Engineer: The target is a 4'-phosphopantetheinyl transferase domain-containing protein from Emticicia.

Target sequence: MPIILEKKYENDISLAVWQITESHDELQAMLPSEILTDAELASISHPQKQVEFFCSRLVIKYLANSLGIKYLGVKKDEHGKPYLVGSNWQMSITHTSNYVAAVMHPSEALGMDMEKPSEKLKRIAHKFLSESERINAEGDIEKLCIYWSAKEALYKLYGKRKVIFNENLHVFPFQKEQKKITGKLTINELDEKYSIYIEKIDGYILVVTGK

Starting minibinder: MTEEERAKLDAFKEQYEAAIKASDGSPEAVEAIFNDYEDKVDEAFISSSIVIDWEVFAVDFDAIYFANQ

Computed backbone of the complex, before any changes:
Amino acid sequence: MPIILEKKYENDISLAVWQITESHDELQAMLPSEILTDAELASISHPQKQVEFFCSRLVIKYLANSLGIKYLGVKKDEHGKPYLVGSNWQMSITHTSNYVAAVMHPSEALGMDMEKPSEKLKRIAHKFLSESERINAEGDIEKLCIYWSAKEALYKLYGKRKVIFNENLHVFPFQKEQKKITGKLTINELDEKYSIYIEKIDGYILVVTGK
Amino acid sequence: MTEEERAKLDAFKEQYEAAIKASDGSPEAVEAIFNDYEDKVDEAFISSSIVIDWEVFAVDFDAIYFANQ
């Protein structure tokens, strides 16, 4: 079971990252029937995407157990945000083709996203960045990826609808070598700052955000 | 998101799923199809204020992260 990174941040966020090495057949042979018969799984038609789902549930269970949380499964709220059944612990998850990750905090909302830098972000930068953020990004693909992932993580932290990325989500100026930067939610009457932690794993950018 | 925008996004999801099913299922084919539909969706919504994370939409099928931007 290949946990490749396990970390606790200064604000009590716990992270676990699972590298996907298992085949669909291997997972199907070892997983409990509760995971194999999950209704969300029925909506996922491709075996490789089902592998990502299986591994996501394994990393969530692993992290919950390591924190002493009684694991009773995962459900989604009315906005589609996942939560731990029977627990006040907060969580966020992210998937790539090669990695799944989970973060947990005892009480504060948090968010996470994992992305690979891509030239494609240049085309949509105007949709998710303010003008000043666009200037600071300088067209640098890695900085654009950090901006995008940070805003996705802030969106997941917020967990509700009708967020305008270039208006409601802010990332303060940063250098791409920084491991901790600052973001902000400004929506309705909220105006709150959050820590943003940056991990780099095999060409992916992983971003974790919370109070 | 307007009804028309949602219908357009749903149509892309159906096309993507059909293309995946028609493929040989290899990681290379699945990745190529994923990237192709990511490009199509980005282009189709380029002048809209809507921000779409295709990976979240295609993998989790959780419309809340897309439709609520």

Analyst: Every structure and binding outcome here comes from computation rather than experiment.

Engineer: The first trial makes I20→H in binder helix 1 and E38→W in helix 2. I20 grazes target H46, and E38 forms a salt bridge with target K120. Is this an improvement?

Analyst: No, it's a predicted step backward, so the starting design remains the incumbent. The variant has no reliable pose. Tryptophan cannot keep the salt bridge, which may contribute.

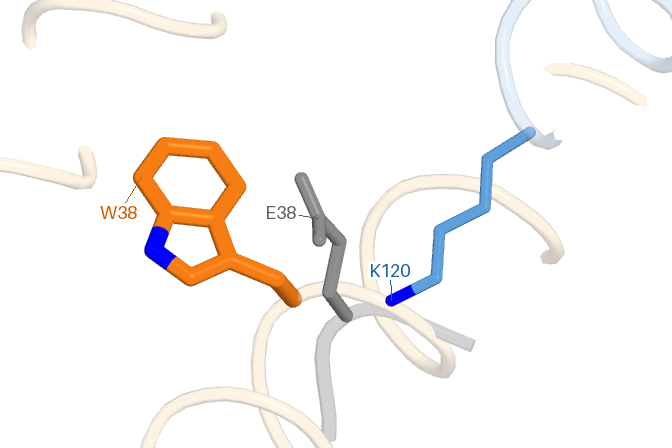
E38→W on the earlier pose near target K120, with the old side chain gray, the new one orange and target residues blue. Dashes in these pictures mark polar contacts in a single prediction; the text counts only contacts that most of the models share.

Engineer: In the binder's loops, I46 rests against target R123 and makes a backbone hydrogen bond with H126, while Y65 meets target Y155 and K156. Should I46→E and Y65→V go into affinity maturation?

Analyst: No; they seem to undermine predicted binding. No clear pose emerges, though charging one hydrophobic side chain and shrinking another could cost packing.

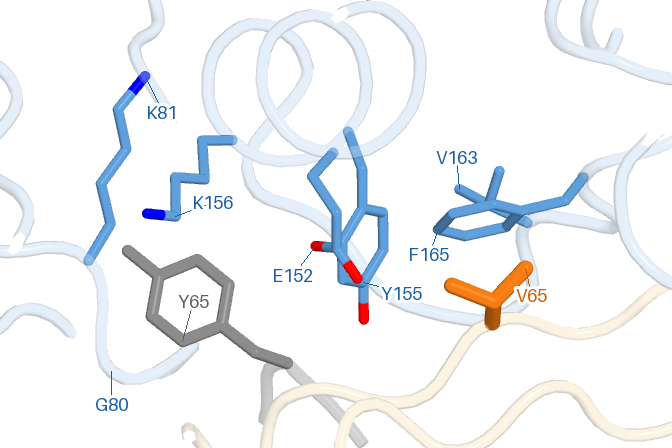
Y65→V on the earlier pose, near target Y155 and K156.

Engineer: Next come D42→N in helix 2 and the loop mutations I46→T and D62→E. D42 pairs with target R123, I46 lies against that arginine, and D62 pairs with target K76. Does this variant retain less affinity?

Analyst: Yes, it's predicted to retain less. Its placement is uncertain, but neutralizing one acid and lengthening the other might disturb both salt bridges.

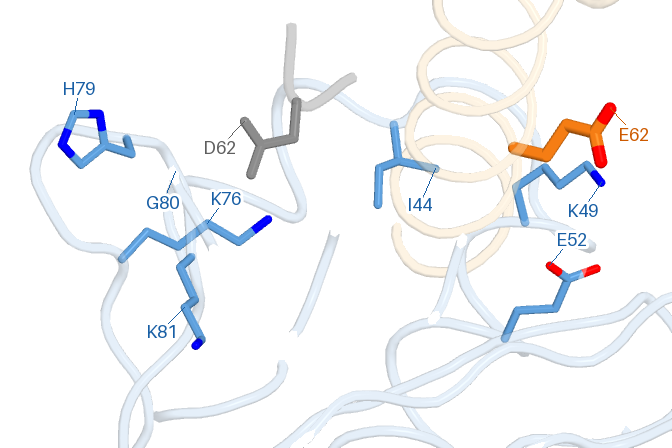
D62→E on the earlier pose, near target K49, E52 and K76.

Engineer: D39 in helix 2 bridges to target K120 and R123, E55 in helix 3 sits near like-charged target E115, and loop residue N68 bonds backbone to backbone with target V163. What's the verdict on D39→Q, E55→S and N68→W?

Analyst: Unfavorable: weaker predicted binding, without a dependable pose. Losing D39's salt bridges may outweigh any relief from removing E55's charge.

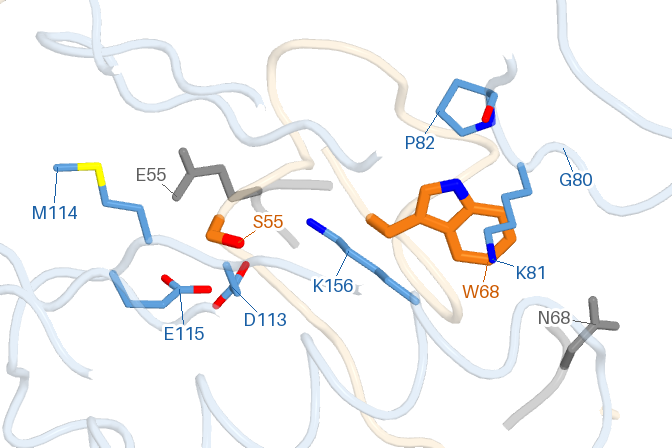
N68→W and E55→S on the earlier pose, with target K81, D113 and E115.

Engineer: In the loops, S48 brushes target K127 and Q69 leans on target F165. Does S48→Y with Q69→L improve on the incumbent?

Analyst: No, the prediction is a step backward. The binder can't be placed confidently, so contacts don't explain why.

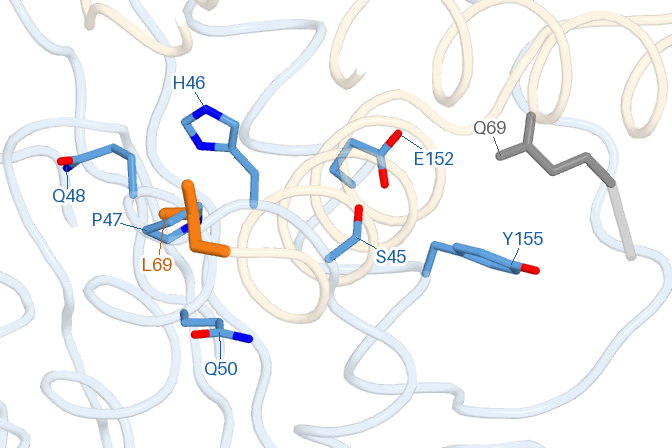
Q69→L on the earlier pose, with target H46, E152 and Y155.

Engineer: Should the loop mutations D60→N, I64→G and Y65→V go forward? D60 lightly touches target E40 and H95, I64 sits against target H79 and G80, and Y65 against target Y155 and K156.

Analyst: Optional; predicted binding seems unaffected, and the incumbent stays. The pose is uncertain. Y65→V also accompanied I46→E, so that earlier loss may owe more to the glutamate, though neither trial isolates it.

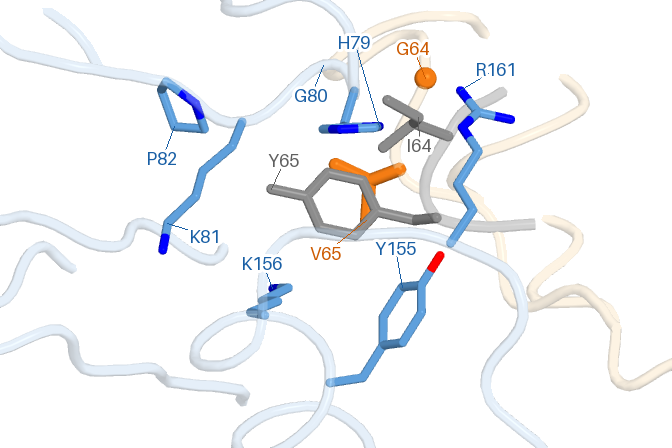
Y65→V and I64→G, with target H79, G80, Y155 and K156.

Engineer: Now E55→D in helix 3, with F61→L and N68→S in the loops. The original residues respectively face target E115, pack against I44 and bond to V163's backbone. Is less affinity retained?

Analyst: Yes, less, by the prediction, and no trustworthy pose results. Aspartate keeps the negative charge, while leucine may fill less space than the ring.

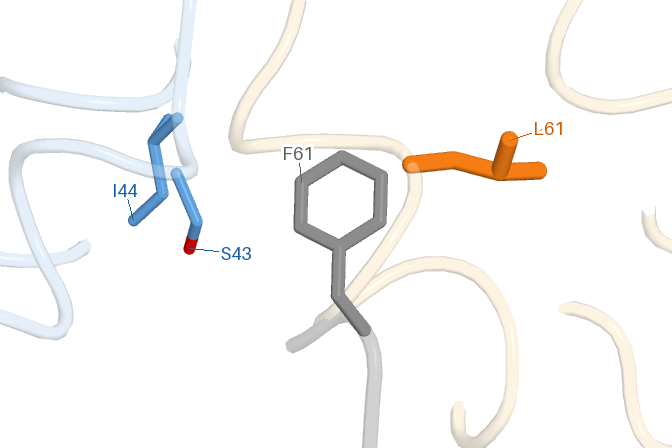
F61→L on the earlier pose, beside target S43 and I44.

Engineer: What's the verdict on I52→F and N68→R? Both are in loops, where I52 has no lasting contact and N68 has its backbone bond with target V163.

Analyst: Indifferent: no real predicted change, so neither is kept. A backbone bond could tolerate a new side chain, but there's no firm pose to confirm that.

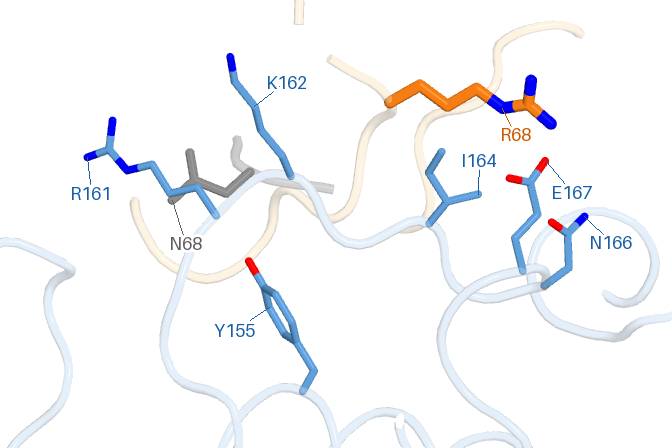
N68→R on the earlier pose, near target R161, K162 and E167.

Engineer: N35 in helix 2 just reaches target K120. In the loop, S48 skims target K127 and I52 has no steady partner. Are N35→H, S48→K and I52→R an improvement?

Analyst: No, computed binding weakens. The pose is unresolved, but added positive charge near the target's lysines could be repelled.

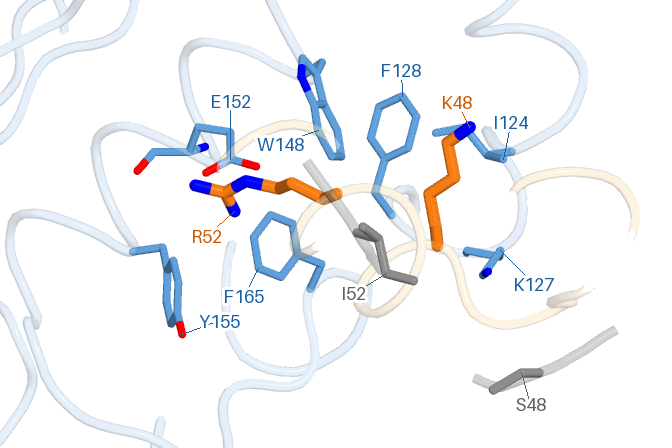
S48→K and I52→R on the earlier pose, with target K127, W148 and E152.

Engineer: Should P27→K and E55→R go into affinity maturation? P27 in helix 2 has no stable contact, and E55 in helix 3 still faces target E115.

Analyst: Yes; they seem to boost predicted binding, and this becomes the incumbent. R55 forms salt bridges with target D113 and E115 and a hydrogen bond to M114's backbone, though it lies near positive K156. K27 hydrogen-bonds to target N98 and the backbone of S97. Elsewhere, binder N35 gains a backbone hydrogen bond with target K120, and binder I64 packs against target K81. Turning repulsion into attraction probably helps, which neither serine nor aspartate could do at 55, but K27 may share the credit.

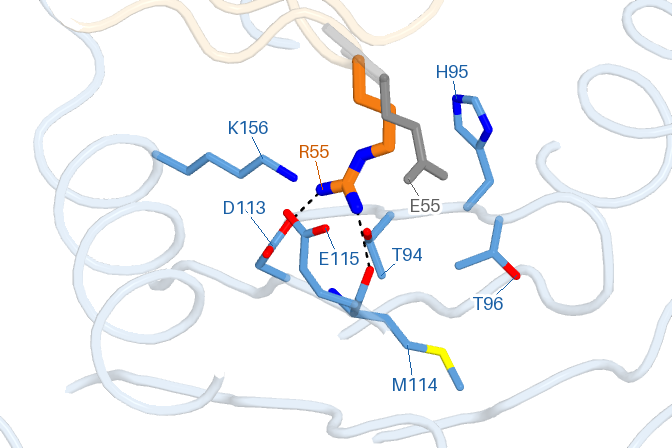
E55→R, with target D113, M114, E115 and K156.

Engineer: In this incumbent's loops, I46 packs against target R123, and F66 meets target Y155 through packing and a backbone hydrogen bond. Does I46→L with F66→Y retain less affinity?

Analyst: No, it's expected to retain about the same, and the incumbent stands. Both packing contacts persist, although the hydrogen bond drops out. These similar side chains apparently cover the same surfaces.

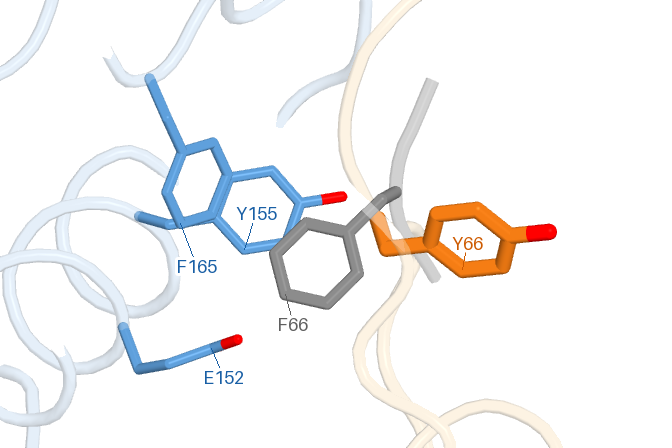
F66→Y, with target E152, Y155 and F165.

Engineer: E43 in helix 2 has a salt bridge to target R123, V59 in helix 3 rests on target H95, and loop residue Y65 grazes target H79, Y155 and R161. What's the verdict on E43→Y, V59→N and Y65→W?

Analyst: Favorable: stronger predicted binding, so all three join the incumbent. Y43 both hydrogen-bonds to and packs against target R123, which binder D42 now packs against too. N59 meets target K49, and W65 makes a backbone hydrogen bond with target Y155. Binder R55 loses its bond to target M114 but also its proximity to K156. With binder acids already around R123, a ring against that arginine may add more than another charge, though no mutation is isolated.

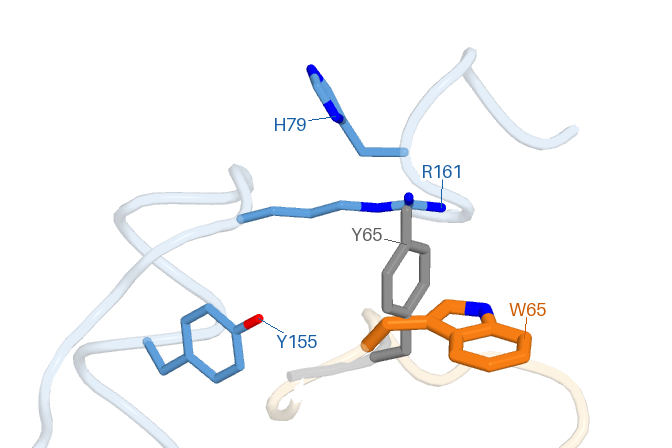
Y65→W, with target H79, Y155 and R161.

Engineer: Loop residue D53 packs against target W148 and E152, close to the negative charges of E115 and E152. Loop residue D62 bridges to target R57 and K76, touches I93 and lies near E40. Do D53→K and D62→H improve matters?

Analyst: No, they're a large predicted step backward, with no reliable pose. Lysine looks suited to those acids, so I suspect the loss of D62's salt bridges, but K53 might also fit poorly.

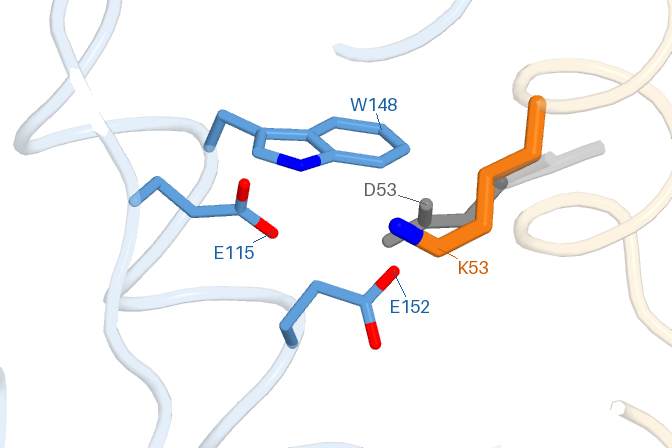
D53→K, with target E115, W148 and E152.

Engineer: Should I20→L in helix 1 go forward with the loop mutations I46→T and F61→R? I20 rests on target H46, and I46 now only brushes target R123, I124, H126 and K127. F61 nestles among target I44, E52, F53, S56 and H95, with a backbone hydrogen bond to K76.

Analyst: No; they seem to undermine predicted binding severely, leaving the placement unclear. Putting a charged arginine into the ring's partly hydrophobic pocket is a plausible cause, though the other mutations may contribute.

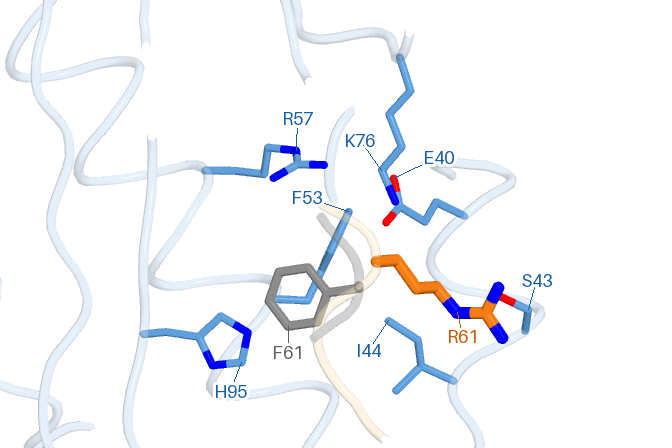
F61→R, with target I44, F53, R57 and H95.

Engineer: Take the loop mutations F61→Y, I64→G and W65→Y. F61 fills that pocket, I64 contacts target K81, Y155 and G159, and W65 has its backbone bond with target Y155. Does the variant retain less affinity?

Analyst: Yes, far less in the prediction. The binder adopts a different pose, in which none of the three holds a steady contact. The pocket may not accommodate tyrosine's hydroxyl. Glycine also removes packing, although I64→G was part of a neutral trial on the starting design.

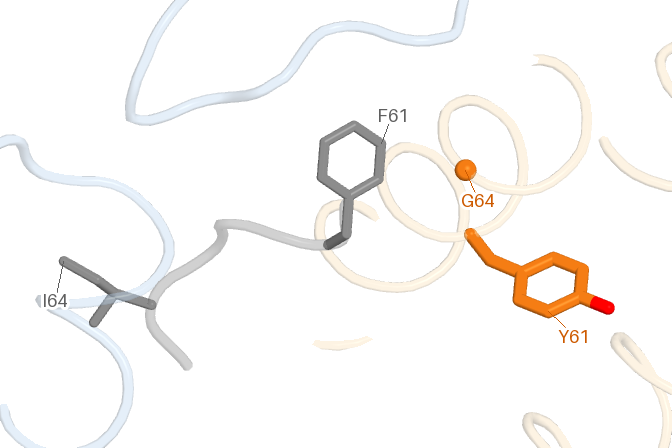
F61→Y and I64→G, with the old binder laid onto the new pose and no target residue close enough to draw.

Engineer: R55 in helix 3 pairs with target D113 and E115. In the loop, D60 hydrogen-bonds to target H95 and W65 has its bond with target Y155. What's the verdict on R55→H, D60→L and W65→Y?

Analyst: Unfavorable: much weaker predicted binding, and no convincing pose. Histidine, shorter and mostly neutral, probably gives up the salt bridges, and leucine's side chain cannot hydrogen-bond. W65→Y appears in two large losses, but never alone.

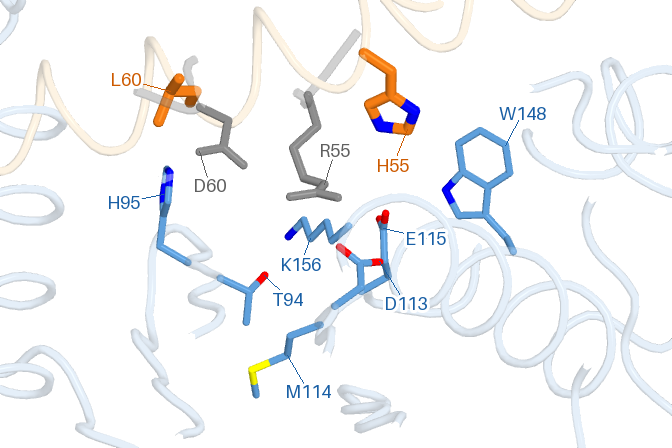
R55→H and D60→L on the earlier pose, with target H95, D113 and E115.

Engineer: N59 in helix 3 lies against target K49, and loop residue A67 has no consistent contact. Is N59→D with A67→E an improvement over the incumbent?

Analyst: Yes, a predicted improvement, and both are kept. D59 still packs against target K49, and E67 gains a backbone-to-backbone hydrogen bond with target K162. Acids may suit these lysine-bearing surroundings, but neither forms a modelled salt bridge, and their effects can't be separated.

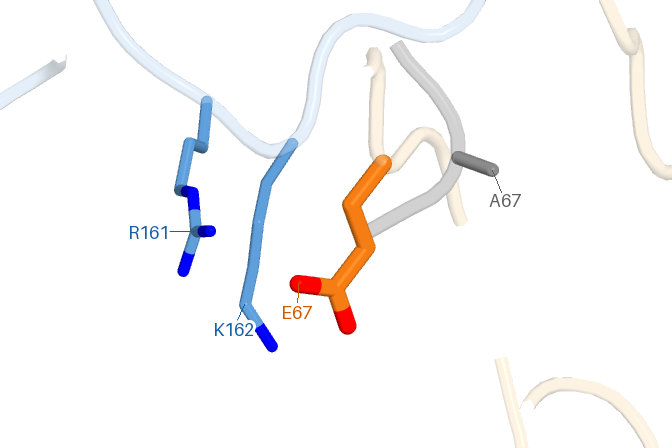
A67→E, beside target R161 and K162.

Engineer: Which design is best overall?

Analyst: The one carrying P27→K, E43→Y, E55→R, V59→D by way of asparagine, Y65→W and A67→E. Its predicted binding is far better than the starting design's, with moderate confidence in the interface.

Final sequence: MTEEERAKLDAFKEQYEAAIKASDGSKEAVEAIFNDYEDKVDYAFISSSIVIDWRVFADDFDAIWFENQ

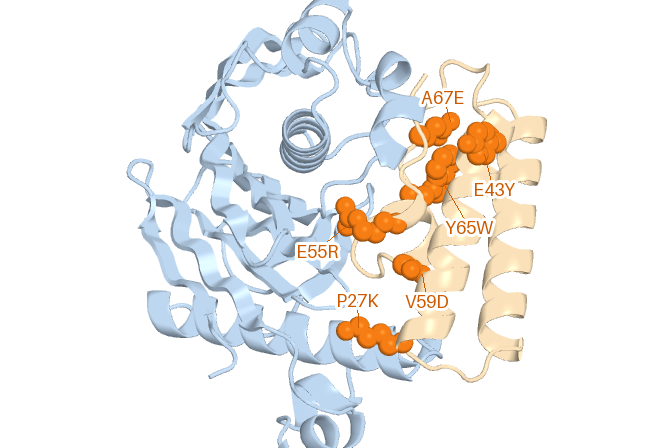
The whole final complex, with the target pale blue, the binder pale orange and side chains that differ from the start as orange spheres.

Engineer: What does this target want from a binder?

Analyst: The predictions favor charge matched to each patch. That means binder acids at 38, 39 and 42 for target K120 and R123, aspartate at 62 for target R57 and K76, and arginine at 55 for target D113 and E115.

For packing, they favor phenylalanine at 61 in the pocket around target I44, F53 and H95, and tyrosine at 43 against target R123. Binder V51 covers target K127, W148 and F165, though it is never varied. Leucine at 46 and tyrosine at 66 seem tolerated together.

Around these, the favored design has hydrogen bonds from binder K27 to target N98 and from binder D60 to target H95, along with tryptophan at 65 and acids at 59 and 67.

Since the mutations always come in groups, each preference is an inference. The predictions argue against removing salt-bridging charges, adding positive charge beside target K127, leaving an acid at 55, or making position 61 smaller, more polar or charged.